The target is dTDP-4-dehydrorhamnose 3,5-epimerase from Bacillota: MVVLEQKNGCILLENKKINDNRGWFSVQINADELSKYGFKRIVQLNHSLTLEKGVIRGFNYQAAPFQQMKIVRCVSGSIYSVGVDIDPHSINFGKWVGYVLSADNCKLMLVPRTFAHGFITLEENSEMEYFTDEIYSFESAKSIRFDDPDIGVDWTVNGKICPNENIISEKNRCAGMISDLRKEMA

The starting binder is an antibody Fv: VH: DVKLVESGGGLVKLGGSLKLSCAASGFNVYLYYMSWVRQTPEKRLELVAVIGPFVKSTYYPDTVKGRFTISRDNAQNTLYLQMSSLKSEDTALYYCARSKGNGSNYLGYWGQGTTLTVSS VL: DVVMTQTPLSLPVSLGDQASISCRSSQSFSNSFFQNKLHWYLQKPGQSPKLLIYKVSNRASGVPDRFSGSGSGTDFTLKISRVEAEDLGVYFCSQSFGFSYTFGGGTKLEIK

In silico complex, binder last:
């Protein structure tokens, strides 16, 4: 497992593939390696299937004290995985980082516990997995609008995908804006 | 090449209605923040309406809220401004504008404008 | 709404002069997140406005390096190191917070 990039606290990791004439093998999760980046224990593994391409999910996070660090991977298909710094005291507050994760590229995204996470699918039937170091808490679960202009994510992924406006959850439609977090922390 | 062409301006009586159009080429209106900005006879710039990419998130300043509606037709690649209950202070040159990038909220491209005059 | 106040309203210059235009916001942009919401537009005579500087200090494509933007908090400045005839027109500062955009009243750069 090697670090390809560190940006605003997010880390892009790549696992080694061992190829032969039948396909490939790769260790996807190594707890000792991940502990070096502050991911000390696996508490939950979550898995999702998204049927259509161009579908946006997020942004989601949990408020303190149930903040989650996440290790995100794509099990089948391809996604553009995005983290947003939501700490109003951070110099990077509202800045986002995005990475293409796919079954074939064996890349992982580490998302810090002070970030919100979302993604857009780049292929049909994409399956995303993420590992957390904190349990799900309904009372702490919160969302921020993925189309918040103060975050300004390019959901076209440099023109690679056309987002599908018809497949957006009511939770994400009704989410607040990032500026609301400044008000809570000011 | 990004191109924005406004049309539909003209002379309208107080309390009247008018629909402005903005024909876009070189990009898909669906993918950008699209705006109407007006320039008053005193040359001040005022935002009139914004529509966000993908979803139909809209914003209107209080001066036009409830009277003006921004919309887009993705198949025709056209932005609209439906105006009603027109007042003399709505007299202006109306610009169609596109955000600089897909995720930015500042105006990188402007059309030539179309003039609305509201007369008593 | 955030009010943007420009000074001066009119700035007569000779070609080759330095020029400086001030923009003050009614709301403080005290950290880097909010500083990226301040932009400058130039409207040359008979033309539409054009983006000149975005996010305080970044020049738009094709904008000469004699233009520079700076500032923080409530106070922002556009500087032209040596004014050329093509720089004449009206300069507007603007803020873009959320979906709400507001503009300064404009500064007319004109020949003495």

The site centres on a target loop running from R145 to T156, flanked by F93 and by a stretch from C162 to R182. Heavy and light chain residues carry the prefixes H: and L:, target residues have none, and numbering is sequential along each chain. Every structure and outcome here is computed, and none is measured. Each mutant is compared with the reference, the best design so far, which is initially the starting Fv.

## Mutant 1

L:S100, in CDR-L3, has no steady contact with the target. What does L:S100R do?

It is predicted to be severely damaging, and no reliable pose emerges. Contacts do not explain this, though a long, charged side chain might disturb the loop.

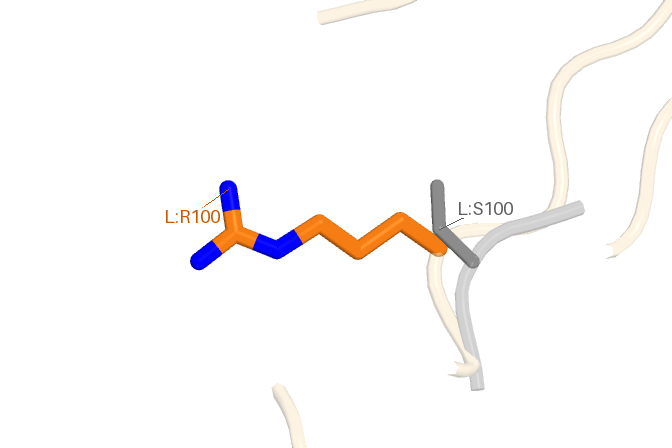
L:S100R, with no target residue near enough to draw; close-ups show old side chains in gray, new ones in orange and target residues in blue. Here and below, any dashes link polar atoms that lie close in one sampled model; some don't hold up in repeat predictions, and the text doesn't count them.

## Mutant 2

H:S57, in CDR-H2, hydrogen-bonds to R145 and D147. How does H:S57D fare?

The prediction is that it is damaging. Aspartate forms a salt bridge with R145 but loses the bond to D147. Bringing two carboxylates together probably costs more than the bridge returns.

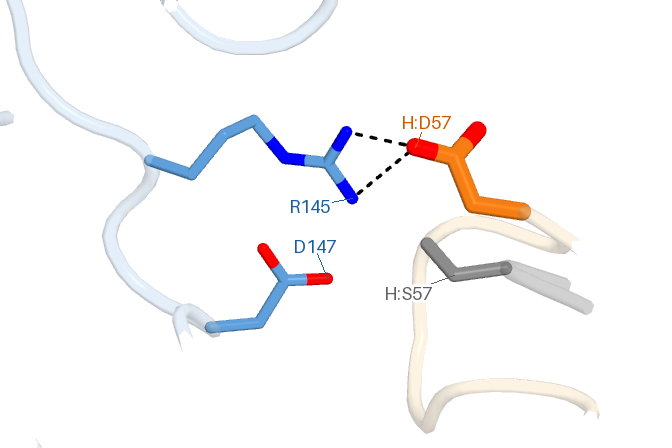
H:S57D with R145 and D147.

## Mutant 3

H:F54, also in CDR-H2, rests against W155 and P163. What follows from H:F54L?

This edit is predicted to be damaging. Leucine keeps P163 and reaches F146 and E165, but loses W155. A broad aromatic ring likely fits beside that tryptophan better.

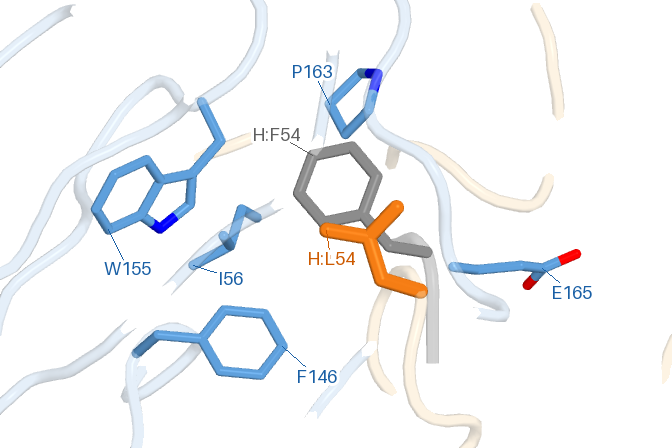
H:F54L with F146, W155, P163 and E165.

## Mutant 4

L:S32, in CDR-L1, hydrogen-bonds to the backbone of I91. What is the effect of L:S32L?

It is predicted to be tolerated, leaving the reference in place. Leucine makes no lasting contact, which suggests that the serine's bond contributes little.

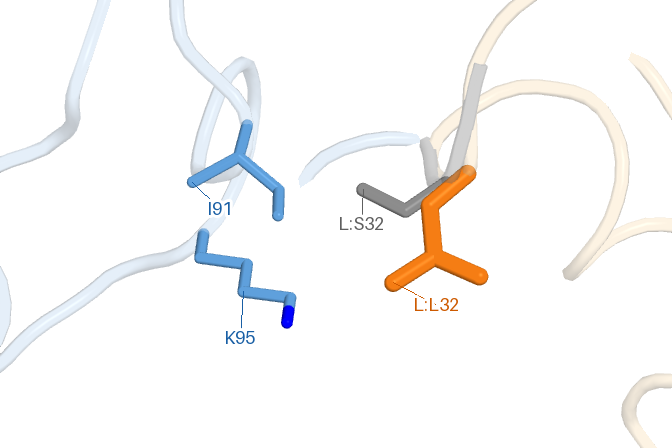
L:S32L with I91 and K95.

## Mutant 5

H:Y30, in CDR-H1, lies against C162, P163 and E165 and hydrogen-bonds to the backbone of the last two. What happens with H:Y30L?

The change is predicted to be severely damaging. Leucine touches only E165. It has neither ring nor hydroxyl, which plausibly accounts for the lost packing and bonds.

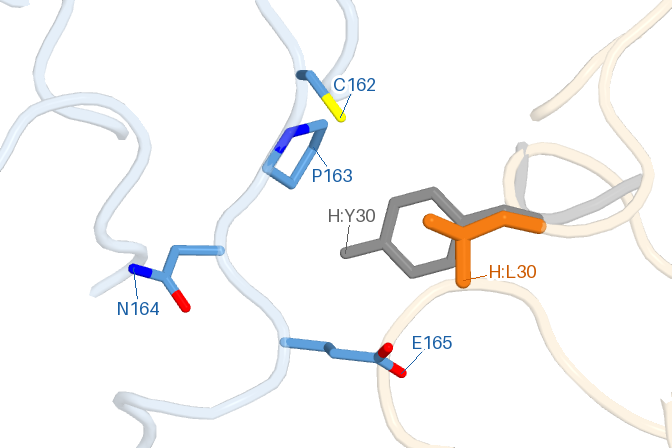
H:Y30L with C162, P163 and E165.

## Mutant 6

In CDR-H2, H:V55 contacts F146 and I168, while H:S57 bonds to R145 and D147. How do H:V55K and H:S57Y fare together?

The pair is predicted to be severely damaging, with no dependable pose. Lysine may suit the hydrophobic patch poorly, or tyrosine may crowd the serine's space; the effects cannot be separated.

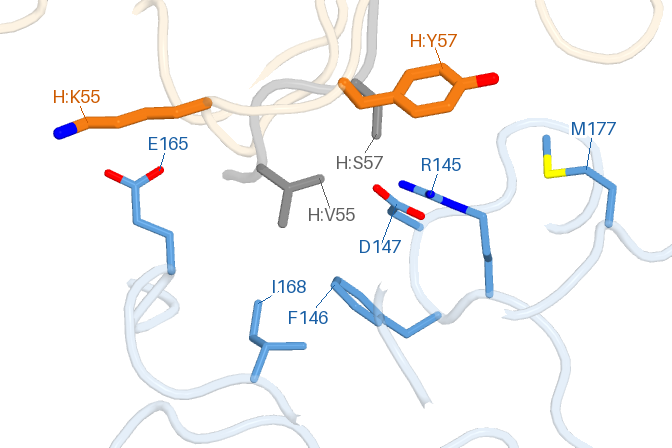
H:V55K and H:S57Y with R145, F146, D147 and I168.

## Mutant 7

H:L31, in CDR-H1, touches T156, and the backbone of L:G98, in CDR-L3, hydrogen-bonds to D150. What comes of H:L31N with L:G98R?

Together they are predicted to be damaging. Both contacts survive, and arginine adds packing against M177, a hydrogen bond to S179 and a salt bridge with D180. However, it sits near the like charge of K183, and the salt bridge from H:R72 to E165 disappears. Either edit could be responsible.

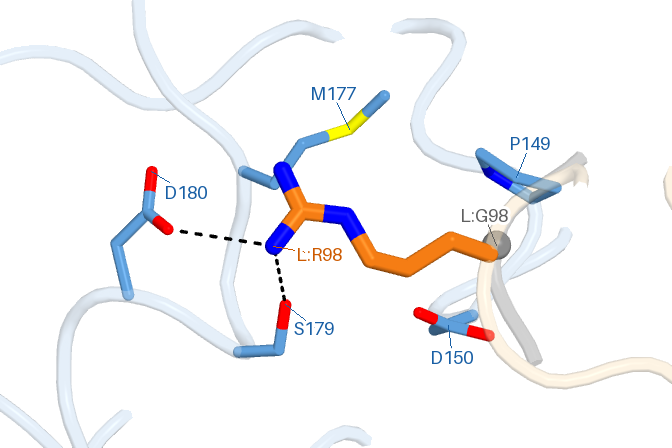
L:G98R with D150, M177, S179 and D180.

## Mutant 8

H:Y30 packs along C162, P163 and E165, with hydrogen bonds to the target backbone. What does H:Y30M do?

Methionine is predicted to be damaging, though less so than leucine. It too retains only E165, suggesting that hydrophobic bulk alone cannot replace this tyrosine.

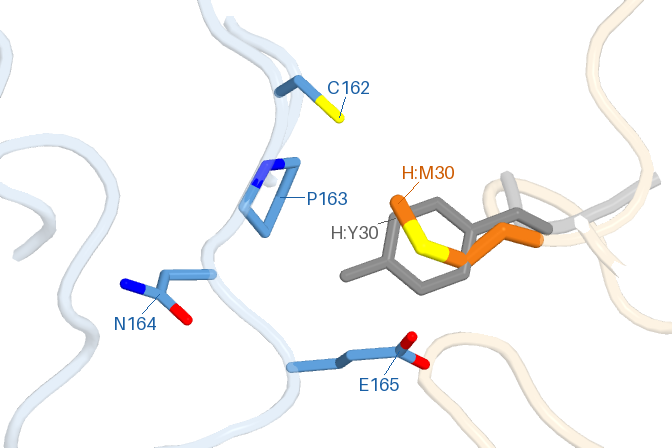
H:Y30M with C162, P163 and E165.

## Mutant 9

L:G98 bonds to D150 through its backbone, and its neighbour L:F99 contacts P149 and M177. What is the result of L:G98T with L:F99L?

The combination is predicted to be damaging. Threonine preserves the backbone bond, but leucine loses M177. H:S57 also lets go of D147, while CDR-H3 gains hydrogen bonds. Reduced packing or a less flexible loop might be the cause.

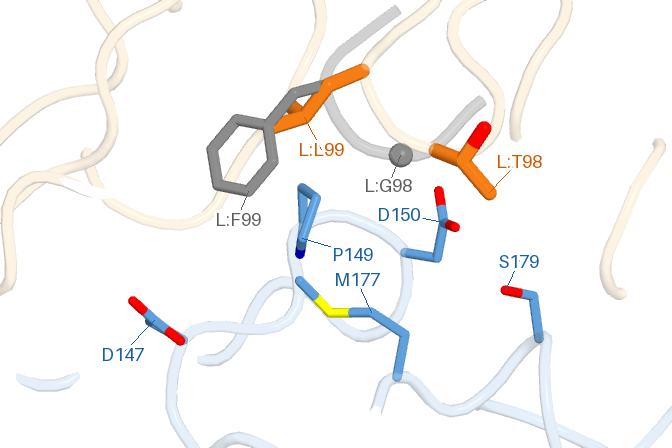
L:G98T and L:F99L with P149, D150 and M177.

## Mutant 10

H:L31 leans on T156. How does H:L31S fare?

This edit is predicted to be severely damaging. Serine only grazes T156, and across the interface L:K37 loses its salt bridge with D150, although new contacts appear elsewhere. Leucine's size and hydrophobicity may help seat the whole Fv.

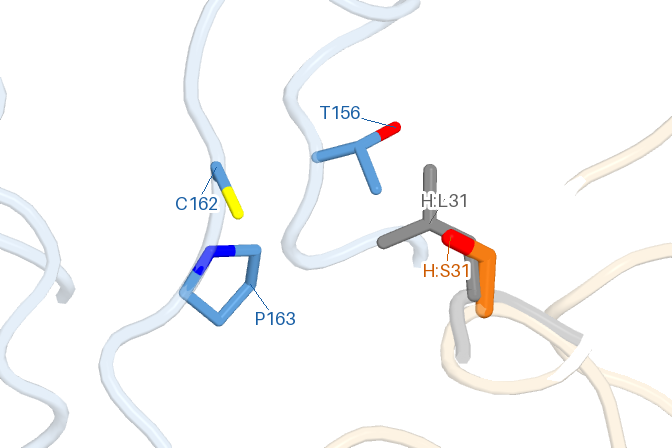
H:L31S with T156, C162 and P163.

## Mutant 11

H:Y33, in CDR-H1, packs against P149 and hydrogen-bonds to the backbone of D147. What follows from H:Y33W?

It is predicted to be advantageous, and this mutant becomes the reference. Tryptophan keeps P149 but gives up the hydrogen bond. Elsewhere, L:F34 gains F93 and S179, and L:S32 releases I91. The wider ring may cover the proline better and settle the light chain more snugly.

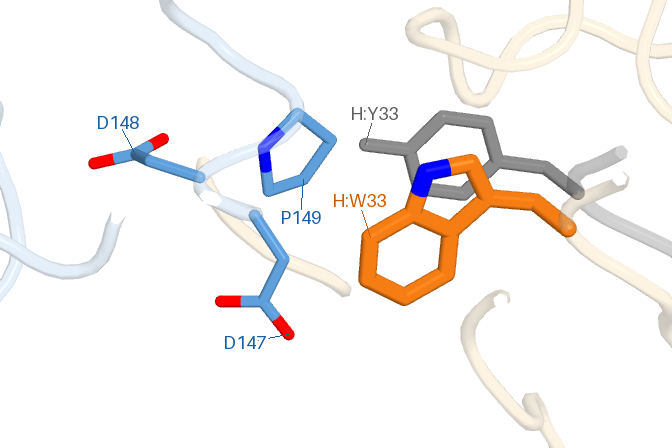
H:Y33W with D147, D148 and P149.

## Mutant 12

H:L31 touches T156, and L:G98 makes its backbone bond to D150. What happens with H:L31Y and L:G98N?

The prediction is severely damaging, and the complex has no trustworthy pose. Tyrosine may be too large, or asparagine may distort CDR-L3, but neither is tested alone.

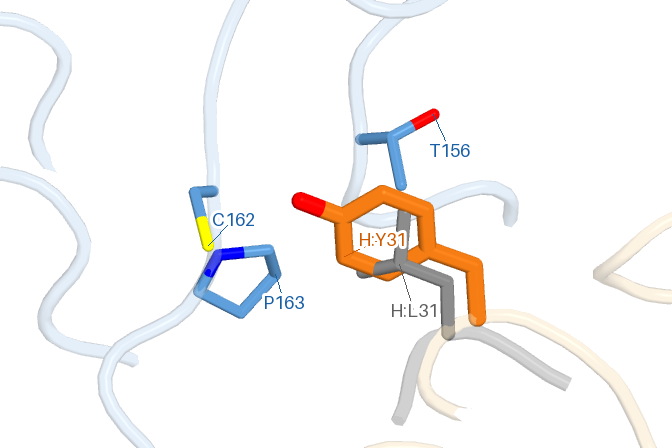
H:L31Y with T156, C162 and P163.

## Mutant 13

In the current reference, H:V55 contacts F146, D147 and I168. What does H:V55Y do?

It is predicted to be damaging. Tyrosine keeps F146 and I168 but loses D147. In this setting, the larger ring apparently finds no extra surface to cover.

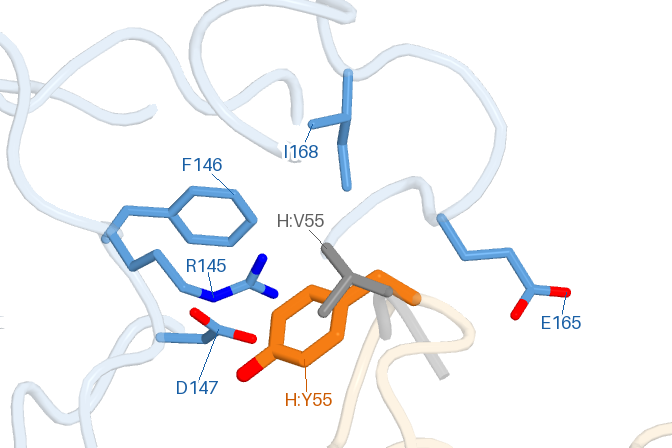
H:V55Y with F146, D147 and I168.

## Mutant 14

H:V55 touches F146, D147 and I168, while L:F99 now touches R145, P149 and M177. How does H:V55Y fare alongside L:F99M?

The pair is predicted to be advantageous, and both edits enter the reference. Tyrosine keeps all of valine's partners, adds R145, S169, N172 and R173, and forms backbone-involving hydrogen bonds with S169 and R173. Methionine retains only M177. H:F54 gains I56 and F146, while H:Y30 loses C162 and its hydrogen bonds.

Since tyrosine alone is unfavourable, the slimmer methionine may let the Fv shift enough to seat the ring. L:F99M is not tested by itself, so its separate worth is unknown.

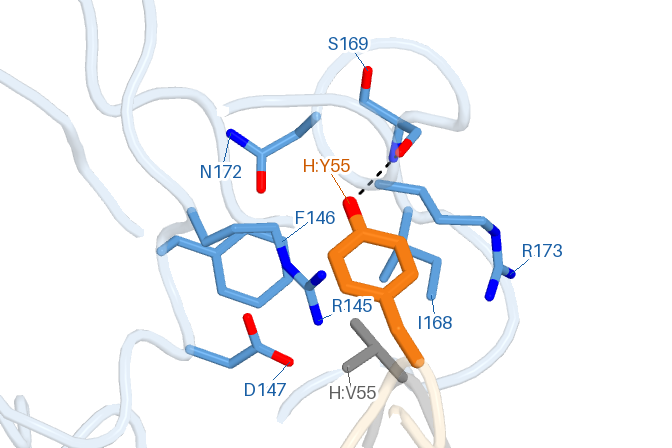
H:V55Y with R145, F146, I168, S169, N172 and R173.

## Mutant 15

H:N102, in CDR-H3, lies against D154. What is the effect of H:N102P?

Proline is predicted to be advantageous and is carried into the reference. It packs against both D154 and T156, and H:N105 gains P149, although L:K37 loses its salt bridge with D150. The rigid ring may hold the loop in a shape that fits this surface.

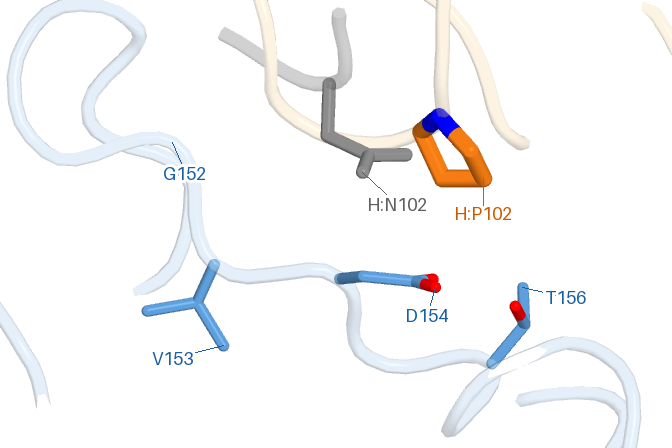
H:N102P with D154 and T156.

## Mutant 16

H:Y55 spans R145 to D147, I168, S169, N172 and R173, and hydrogen-bonds to the backbone of S169. What comes of H:Y55G?

This edit is predicted to be severely damaging, and no convincing pose is found. Glycine offers no side chain to cover F146 and I168, and probably loosens CDR-H2 as well.

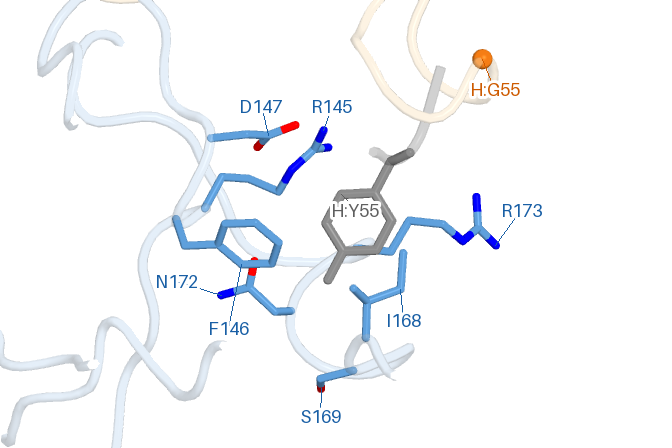
H:Y55G laid onto the reference pose, with R145, F146, I168, S169, N172 and R173.

## The best design

Mutant 15 is the best overall, carrying H:Y33W, H:V55Y, H:N102P and L:F99M. It is predicted to be far better than the start, and its interface is modelled with confidence.

Its sequence is: VH: DVKLVESGGGLVKLGGSLKLSCAASGFNVYLYWMSWVRQTPEKRLELVAVIGPFYKSTYYPDTVKGRFTISRDNAQNTLYLQMSSLKSEDTALYYCARSKGPGSNYLGYWGQGTTLTVSS VL: DVVMTQTPLSLPVSLGDQASISCRSSQSFSNSFFQNKLHWYLQKPGQSPKLLIYKVSNRASGVPDRFSGSGSGTDFTLKISRVEAEDLGVYFCSQSFGMSYTFGGGTKLEIK

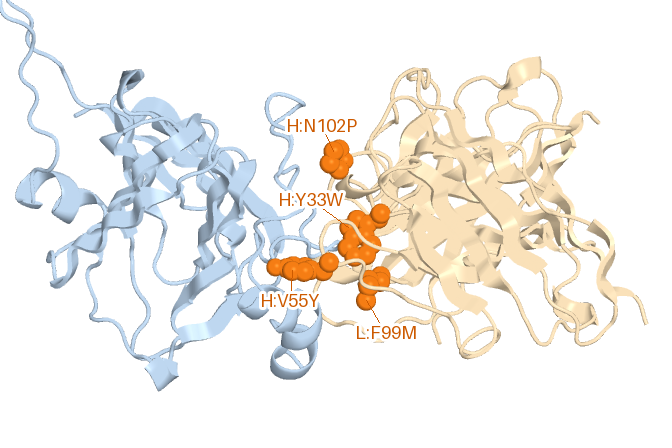
The final complex, with the target in pale blue, the binder in pale orange and the changed side chains as orange spheres.

## What this target wants

The predictions favour aromatic side chains across the heavy chain's contact surface: H:Y30 along P163 and E165, H:W33 on P149, and H:F54 against W155. H:Y55 covers the patch from F146 to R173, but is favoured over valine only in company with L:M99. Around these, the preferred residues are leucine at H:31, a small neutral serine at H:57 beside R145, and proline at H:102 against D154 and T156.

In the modelled light chain, L:F33 and L:F34 cover F93, L:F97 meets S179 and R182, and L:K37 and L:G98 hydrogen-bond to D150. Of these, only L:G98 is varied, always unfavourably and always with a second edit.

The predictions argue against aliphatic replacements at H:30 or H:54, serine at H:31, glycine at H:55, aspartate at H:57 and arginine at L:100. Neither mutant whose new side chain forms a salt bridge comes out ahead, so close packing appears to be the better guide at this site.